The target is the terminase of Fusobacterium necrophorum, or possibly one domain of it.

Target sequence: MKEARIWRRGNSVVSKTPYNEEFINFAREQKAKWNSSEKTWIFADTDLESVKAEMEKYFDVVVGKIQLHDEGNFAILREEKHEWQELSKELQNYLLERAKPREKNGKLEISFGMSIGLKVNATKTENGFTIDDTAIVNE

Starting minibinder: SLKGREWTEEEFYEFILEQAHKVYPGIPKEDIEVVMEVDDKGNAFVRFDNLSIVQQFRVFPAIIKTLNQ

Predicted structure:
């Protein structure tokens, strides 16, 4: 069977498959939206396992959008080289949102040259301040 | 939540330092350099001069989570 992929995007489930008329009929019956630039079906507010079960009728299903190698992938953070798999999932997602990964010597590499900090928006009070909002920012 | 609490600058500095030490108990508090810079609008910018970007990215989410409790 041909390979297909499935992953979550917020509350939606994203399915990327080869052409298959039976799966297309299923996606239409479920009122999934076709994304023509990605070539994906987007199932809103749907359980991943239910879509995956249908896909398994026609395809070898892999969970995950991108396969990264477990080793030899790197992030360069302000001149420091880090093994990708040693970074927290939260930091990995932060970097993927702000930088484009590239291939170098058959390995994925992400560069991020900015500093980070915590921005604190506050309102002065009689005896101090209260915090309105916080965010991680880069500079 | 702790955001609605009234803070002095000293209390908030100590809270930041405590959060960083809680995440990295092997780093003595005296070795953690908290920098707070206030802009013209009264907003603060917090960083750790002796922590790496990886270390800071473990500490900042923990601070945000604690403040939102």
């Amino acid at each position: 069977m041909k390979e297909a992929r499935i992953w979550r995007r917020g509350n939606s489930v994203v399915s990327k498959t080869p052409y298959n008329e039976e799966f297309i009929n299923f996606a239409r019956e479920q009122k999934a939206k076709w994304n023509s630039s990605e070539k994906t079906w987007i199932f809103a507010d749907t359980d991943l396992e239910s879509v995956k079960a249908e896909m398994e009728k026609y395809f070898d299903v892999v969970v995950g959008k991108i396969q990264l190698h477990d080793e030899g992938n790197f992030a360069i953070l302000r001149e420091e080289k880090h093994e990708w798999q040693e970074l927290s999932k939260e930091l990995q997602n932060y970097l993927l949102e702000r930088a484009k990964p590239r291939e170098k010597n058959g390995k994925l590499e992400i560069s991020f040259g900015m500093s980070i900090g915590l921005k604190v928006n506050a309102t002065k009070t009689e005896n101090g301040f209260t915090i309105d909002d916080t965010a991680i920012v880069n500079e | 939540s702790l955001k609605g609490r009234e803070w002095t600058e000293e209390e908030f500095y100590e809270f930041i330092l405590e959060q960083a030490h809680k995440v990295y108990p092997g780093i003595p508090k005296e070795d953690i350099e908290v920098v707070m810079e206030v802009d013209d609008k009264g907003n603060a910018f917090v960083r750790f001069d002796n922590l790496s970007i990886v270390q800071q990215f473990r500490v900042f989410p923990a601070i945000i989570k604690t403040l939102n409790q």

All structures and binding effects described here are inferred by computation rather than observed in experiments.

## Step 1: F57Y

The complex with the binder bearing F57Y is likely much looser than with the starting design. F57, on the binder's second helix, lies against target residues E90, L91, Y94, I116 and I136, a largely nonpolar patch. Tyrosine keeps the ring but adds a hydroxyl, which may be costly to bury there. The variant has no reliable modelled pose, so this explanation is tentative. The starting design remains the current lead.

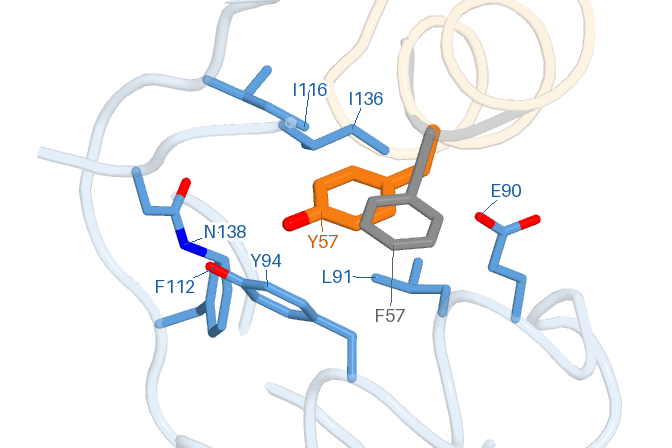
F57Y near target residues E90, L91, Y94 and I116, with the old side chain in gray, the new one in orange and the target's residues in blue. Throughout, dashed lines are the polar contacts of just the one model drawn; the text goes by what most predictions agree on, which may be fewer bonds.

## Step 2: V54I+F57H

The V54I+F57H variant is predicted to lose a great deal of affinity. In the current lead, V54 sits on the same helix as F57 and rests against the target's H82. Isoleucine adds one carbon at 54, while histidine puts a smaller, more polar ring at 57. A polar ring seems a poor partner for the target's L91 and I116, but the variant cannot be placed with confidence and the two effects cannot be separated. Neither mutation is kept.

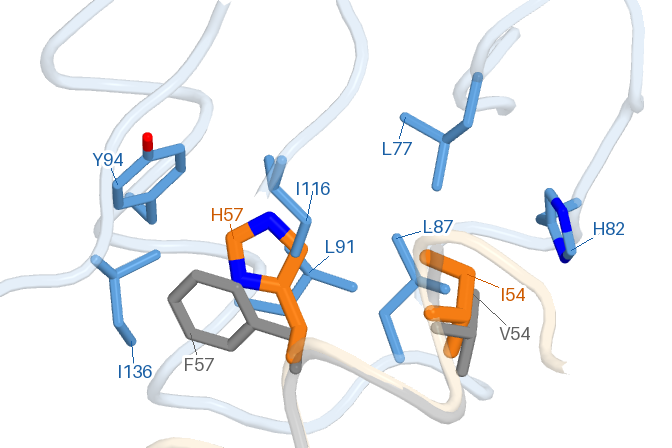
V54I+F57H laid onto the earlier design's pose, near target residues H82, L91, Y94 and I116.

## Step 3: F57I

With F57I, the binder is expected to hold the target far more loosely. Again no dependable pose emerges. Isoleucine is fully nonpolar, so greasiness alone does not seem to satisfy this site. Its short, branched side chain probably cannot cover the stretch from the target's Y94 to I116 as a flat phenyl ring does. F57 stays.

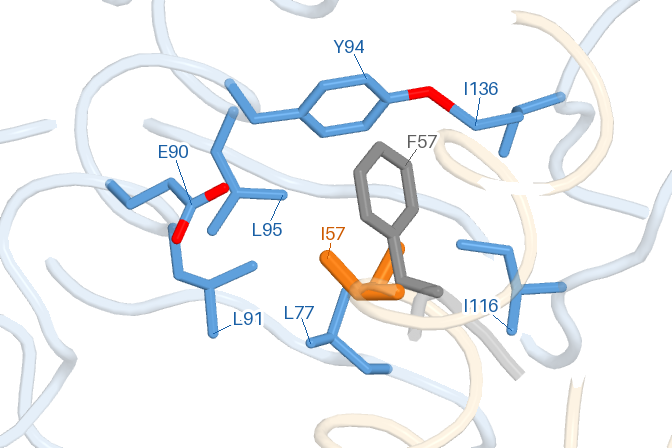
F57I among target residues L91, Y94, L95, I116 and I136.

## Step 4: E6L+F60M

Under E6L+F60M, predicted affinity for the target goes down. E6, in a loop near the binder's N-terminus, hydrogen bonds to the target's T125 and to the backbone of its N127. Leucine can make neither bond and instead leans on target residues N127, G128 and F129.

On the binder's second helix, F60 covers the target's I116, G117, L118 and I136. The slimmer methionine keeps the last three but loses I116. Either the missing hydrogen bonds or the thinner packing could account for the decline, and both mutations are dropped.

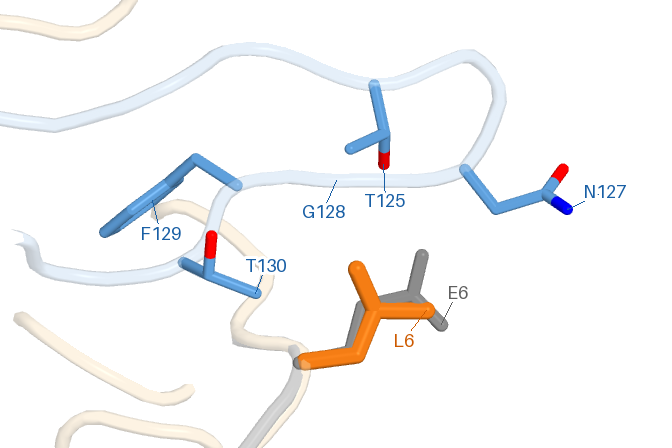
E6L near target residues T125, N127, G128 and F129, with the old binder laid onto the new pose.

## Step 5: A44V+I53F

With A44V+I53F in place, the binder is predicted to outbind the current lead. Position 44, on the binder's second strand, makes a backbone-to-backbone hydrogen bond with the target's V120 both before and after the change. Valine generally favors strands more than alanine does and may steady this pairing. At position 53 on the second helix, phenylalanine meets the same target residues as isoleucine, L77, F112 and I116, but offers this hydrophobic cluster a broader face.

Elsewhere, the binder's N43 picks up contact with the target's K119, while its F45 and F57 lose touch with the target's V137 and I136, respectively. Better filling at 53 and a steadier strand are both plausible causes, and neither mutation can be credited alone. The double mutant becomes the current lead.

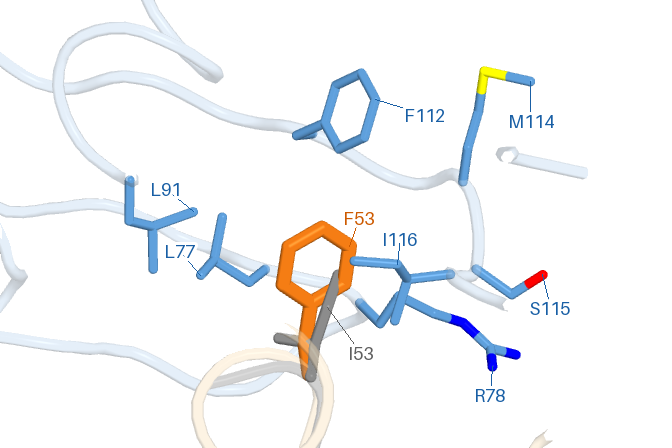
I53F beside target residues L77, L91, F112 and I116.

## Step 6: F57W

The complex with the binder bearing F57W is likely looser than with the current lead. Tryptophan keeps the contacts with the target's L91, Y94 and I116 and reaches I136, but gives up E90. The binder's V54 also loses its contact with the target's L91. The double ring may be too bulky to fit without disturbing the neighboring turn of the helix, and the mutation is set aside.

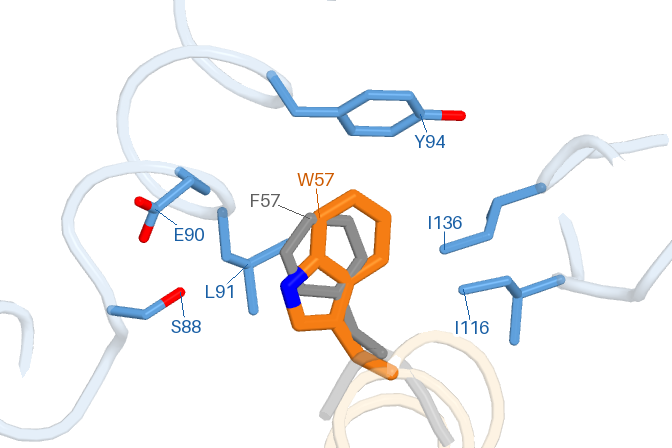
F57W among target residues E90, L91, Y94, I116 and I136.

## Step 7: N43L+F57L

The N43L+F57L variant suffers a large loss of predicted affinity. In the current lead, N43 on the second strand lies against the target's K119 and hydrogen bonds to the backbone of its A122. Leucine is similar in size but has no amide to make that bond. At 57, leucine removes the aromatic ring, as isoleucine did in step 3. No trustworthy pose is available, and either change or both could be responsible. The lead is unchanged.

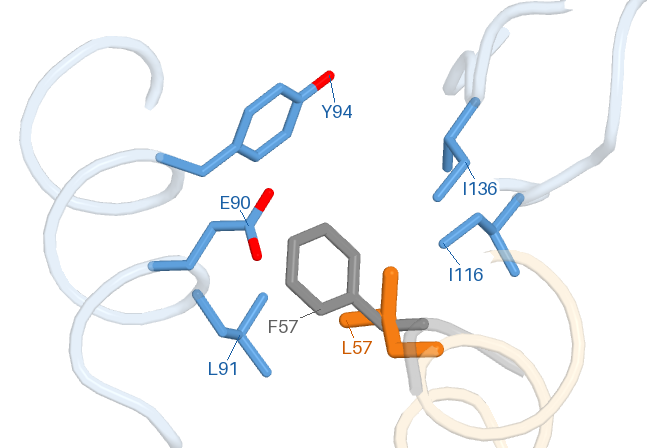
F57L near target residues E90, L91, Y94, I116 and I136.

## Step 8: F53Y

With F53Y, the binder is expected to grip the target more loosely. The ring still packs against the target's L77, F112 and I116, and its new hydroxyl forms a hydrogen bond with the target's N138. The binder's F57 even regains the target's I136. These contacts do not explain the decline. One possibility is that the new bond fails to repay the cost of stripping water from a hydroxyl beside a hydrophobic cluster. F53 is retained.

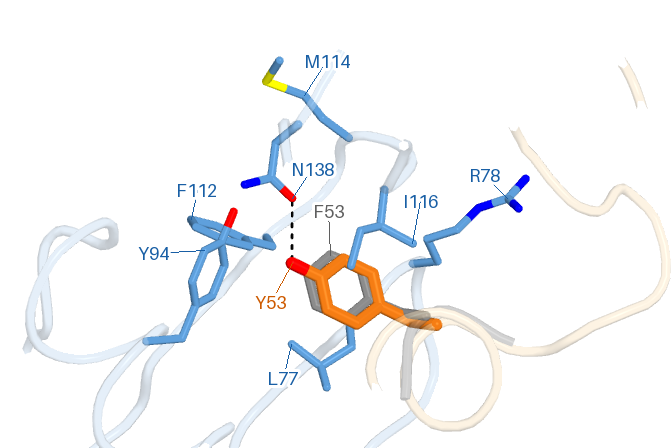
F53Y near target residues L77, F112, I116 and N138.

## Step 9: F45L

Under F45L, computed affinity holds about steady. F45 lies on the binder's second strand and rests on the target's K119, and leucine does the same. The hydrocarbon stem of a lysine can pack against either side chain, which suggests that this position does not need a ring. With no clear gain, the current lead keeps F45.

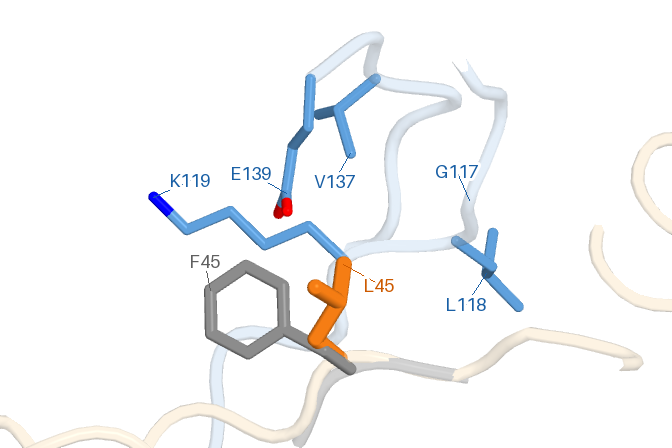
F45L beside target residues L118, K119, V137 and E139.

## Step 10: F57Y

With F57Y in place, now alongside V44 and F53, the binder is predicted to underperform the current lead. The drop is smaller than in step 1, and this time there is a pose to examine. Tyrosine preserves the contacts with the target's E90, L91, Y94 and I116 and adds I136, so lost packing is not the evident cause. Its hydroxyl shows no hydrogen bond to the target, which fits the idea of a polar group buried without compensation. The mutation is again discarded.

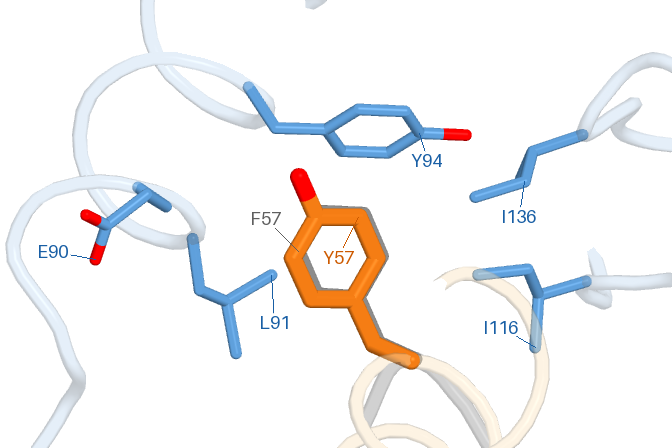
F57Y among target residues E90, L91, Y94, I116 and I136.

## Step 11: S52N

The complex with the binder bearing S52N is likely tighter than with the current lead. S52, in the loop just before the binder's second helix, only grazes the target's E80. Asparagine is longer and forms a hydrogen bond with that glutamate. An amide is a natural donor for a carboxylate, and the extra reach probably turns a near miss into a useful interaction. This single mutation is carried forward with V44 and F53 as the current lead.

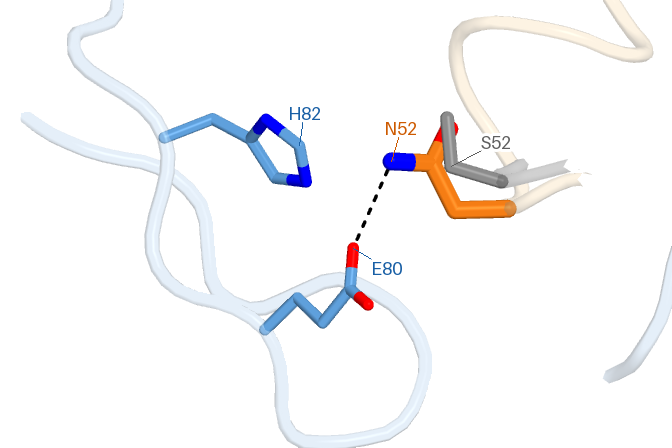
S52N beside target residues E80 and H82.

## Step 12: N52Y+F57V

The N52Y+F57V variant is predicted to lose much of its affinity. Tyrosine replaces the amide that bonds to the target's E80 with a bulky ring. Valine is much smaller than F57, which in the current lead spans the target's E90, L91, Y94, I116 and I136. The variant has no convincing pose, so the blame cannot be divided, although the result agrees with every earlier replacement of F57. Neither mutation is adopted.

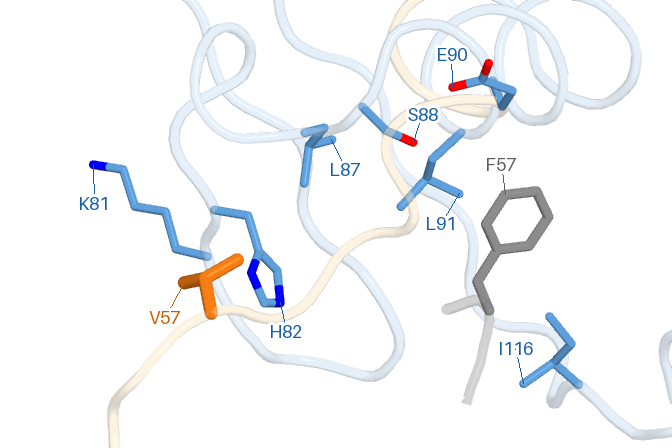
F57V near target residues L87, E90, L91 and I116, with the variant laid onto the earlier design's pose.

## Step 13: F53L+V54E

With F53L+V54E, the binder is expected to hold the target much more loosely. In the current lead, F53 touches the target's L91 as well as L77, F112 and I116, and leucine loses the L91 contact. V54 nestles against the target's H82, L87 and L91, whereas glutamate merely brushes E86, L87, S88 and L91. The hydrogen bond from the binder's N52 to the target's E80 also disappears.

A negative charge is poorly suited to a leucine-lined surface and may be repelled by the target's E86. Together with the smaller side chain at 53, it seems to loosen the start of the helix. Both mutations are left behind.

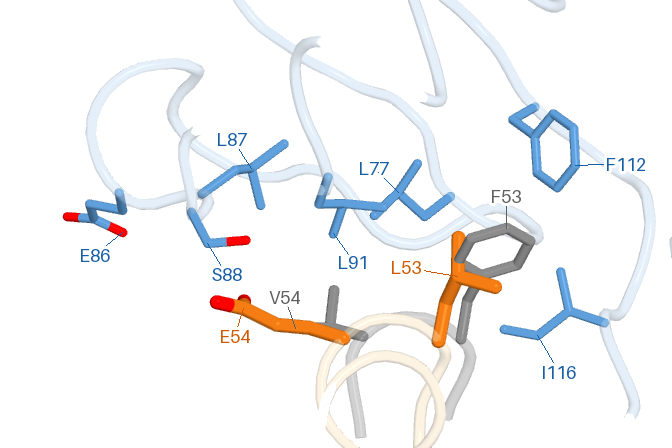
F53L+V54E near target residues L77, E86, L87, L91, F112 and I116.

## Step 14: E6Q

Under E6Q, predicted affinity stays roughly level. Glutamine keeps the hydrogen bond to the target's T125, but loses the bond to the backbone of N127 and the packing on both residues. The charge and these extra contacts therefore appear dispensable. Leucine in step 4 lacked the T125 bond too, though the accompanying F60M prevents a clean comparison. The current lead keeps E6.

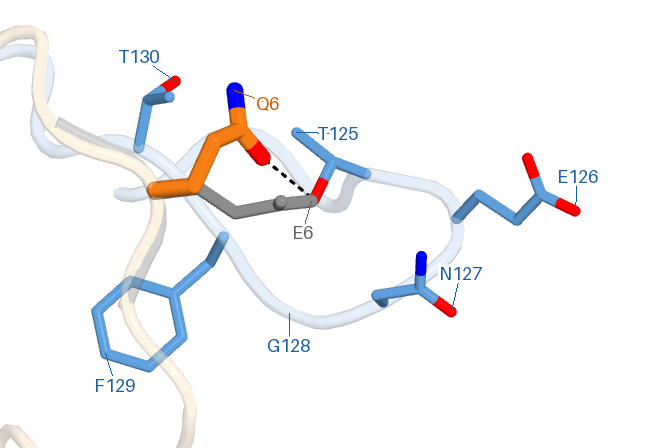
E6Q near target residues T125, E126 and N127.

## Step 15: V54P

With V54P in place, the binder is predicted to fall far short of the current lead. Valine packs against the target's H82, L87 and L91, while the proline variant yields no reliable pose. Proline is also nonpolar, but it restricts the backbone and lacks an amide hydrogen. It may reshape the part of the helix that presents F53 and F57, or simply fit the surface less well. V54 stays.

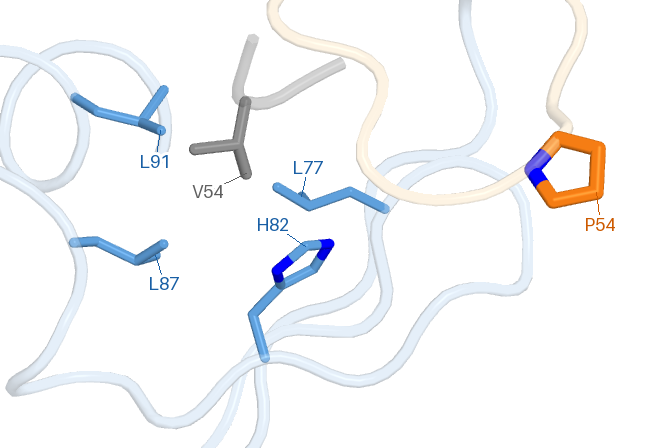
V54P laid onto the earlier design's pose, near target residues L77, H82, L87 and L91.

## Step 16: V44I+F53V

The complex with the binder bearing V44I+F53V is likely looser than with the current lead. Isoleucine at 44 preserves the backbone bond to the target's V120 and adds packing on its F129. Valine at 53 keeps the target's L77 and I116 and touches R78, but loses L91 and F112. An underfilled hydrophobic cluster is a reasonable explanation, though the effect of V44I is not isolated. Neither mutation is kept.

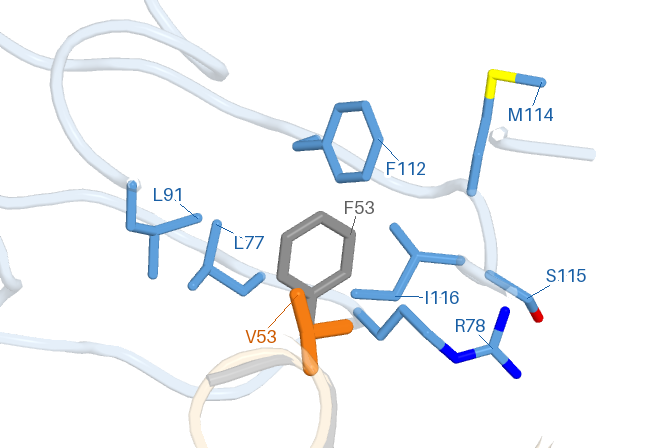
F53V near target residues L77, R78, L91, F112 and I116.

## The final design

The best design overall is the lead from step 11, which carries A44V+S52N+I53F. It is predicted to bind far better than the starting design, and its interface is modelled with confidence.

Final sequence: SLKGREWTEEEFYEFILEQAHKVYPGIPKEDIEVVMEVDDKGNVFVRFDNLNFVQQFRVFPAIIKTLNQ

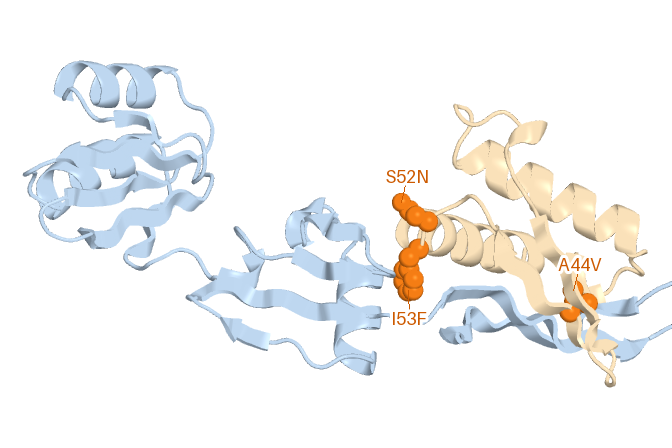
The whole final complex, with the target in pale blue, the binder in pale orange and the side chains changed by A44V+S52N+I53F as orange spheres.

## What this target wants

The predictions favor a binder that lays a hydrophobic helix face across the target's L77, L91, Y94, F112, I116 and I136. Binder position 57 is the most thoroughly tested and appears to need phenylalanine: tyrosine, tryptophan and isoleucine each lower predicted affinity, as do the pairs containing histidine, leucine or valine. Phenylalanine is also favored at 53, where tyrosine fares worse and the evidence against smaller side chains comes from paired mutations. V54 and F60 flank these rings. Just before the helix, asparagine at 52 supplies a hydrogen bond to the target's E80.

Backbone pairing holds the rest of the modelled interface. Binder residues V44 and V46 bond to the target's V120 and L118, and binder residues K3 and W7 bond to its I131 and F129. The binder's W7, F12, I64 and L67 add nonpolar packing, though none is varied here. There is some freedom at 45, which accepts leucine, and at 6, which accepts glutamine.

The predictions argue against hydroxyls on the rings at 53 and 57, against a larger or smaller side chain at 57, and against proline or, less certainly, a negative charge at 54. An added contact or hydrogen bond is not enough in itself, and appears to help only when the side chain also suits the size and polarity of its site.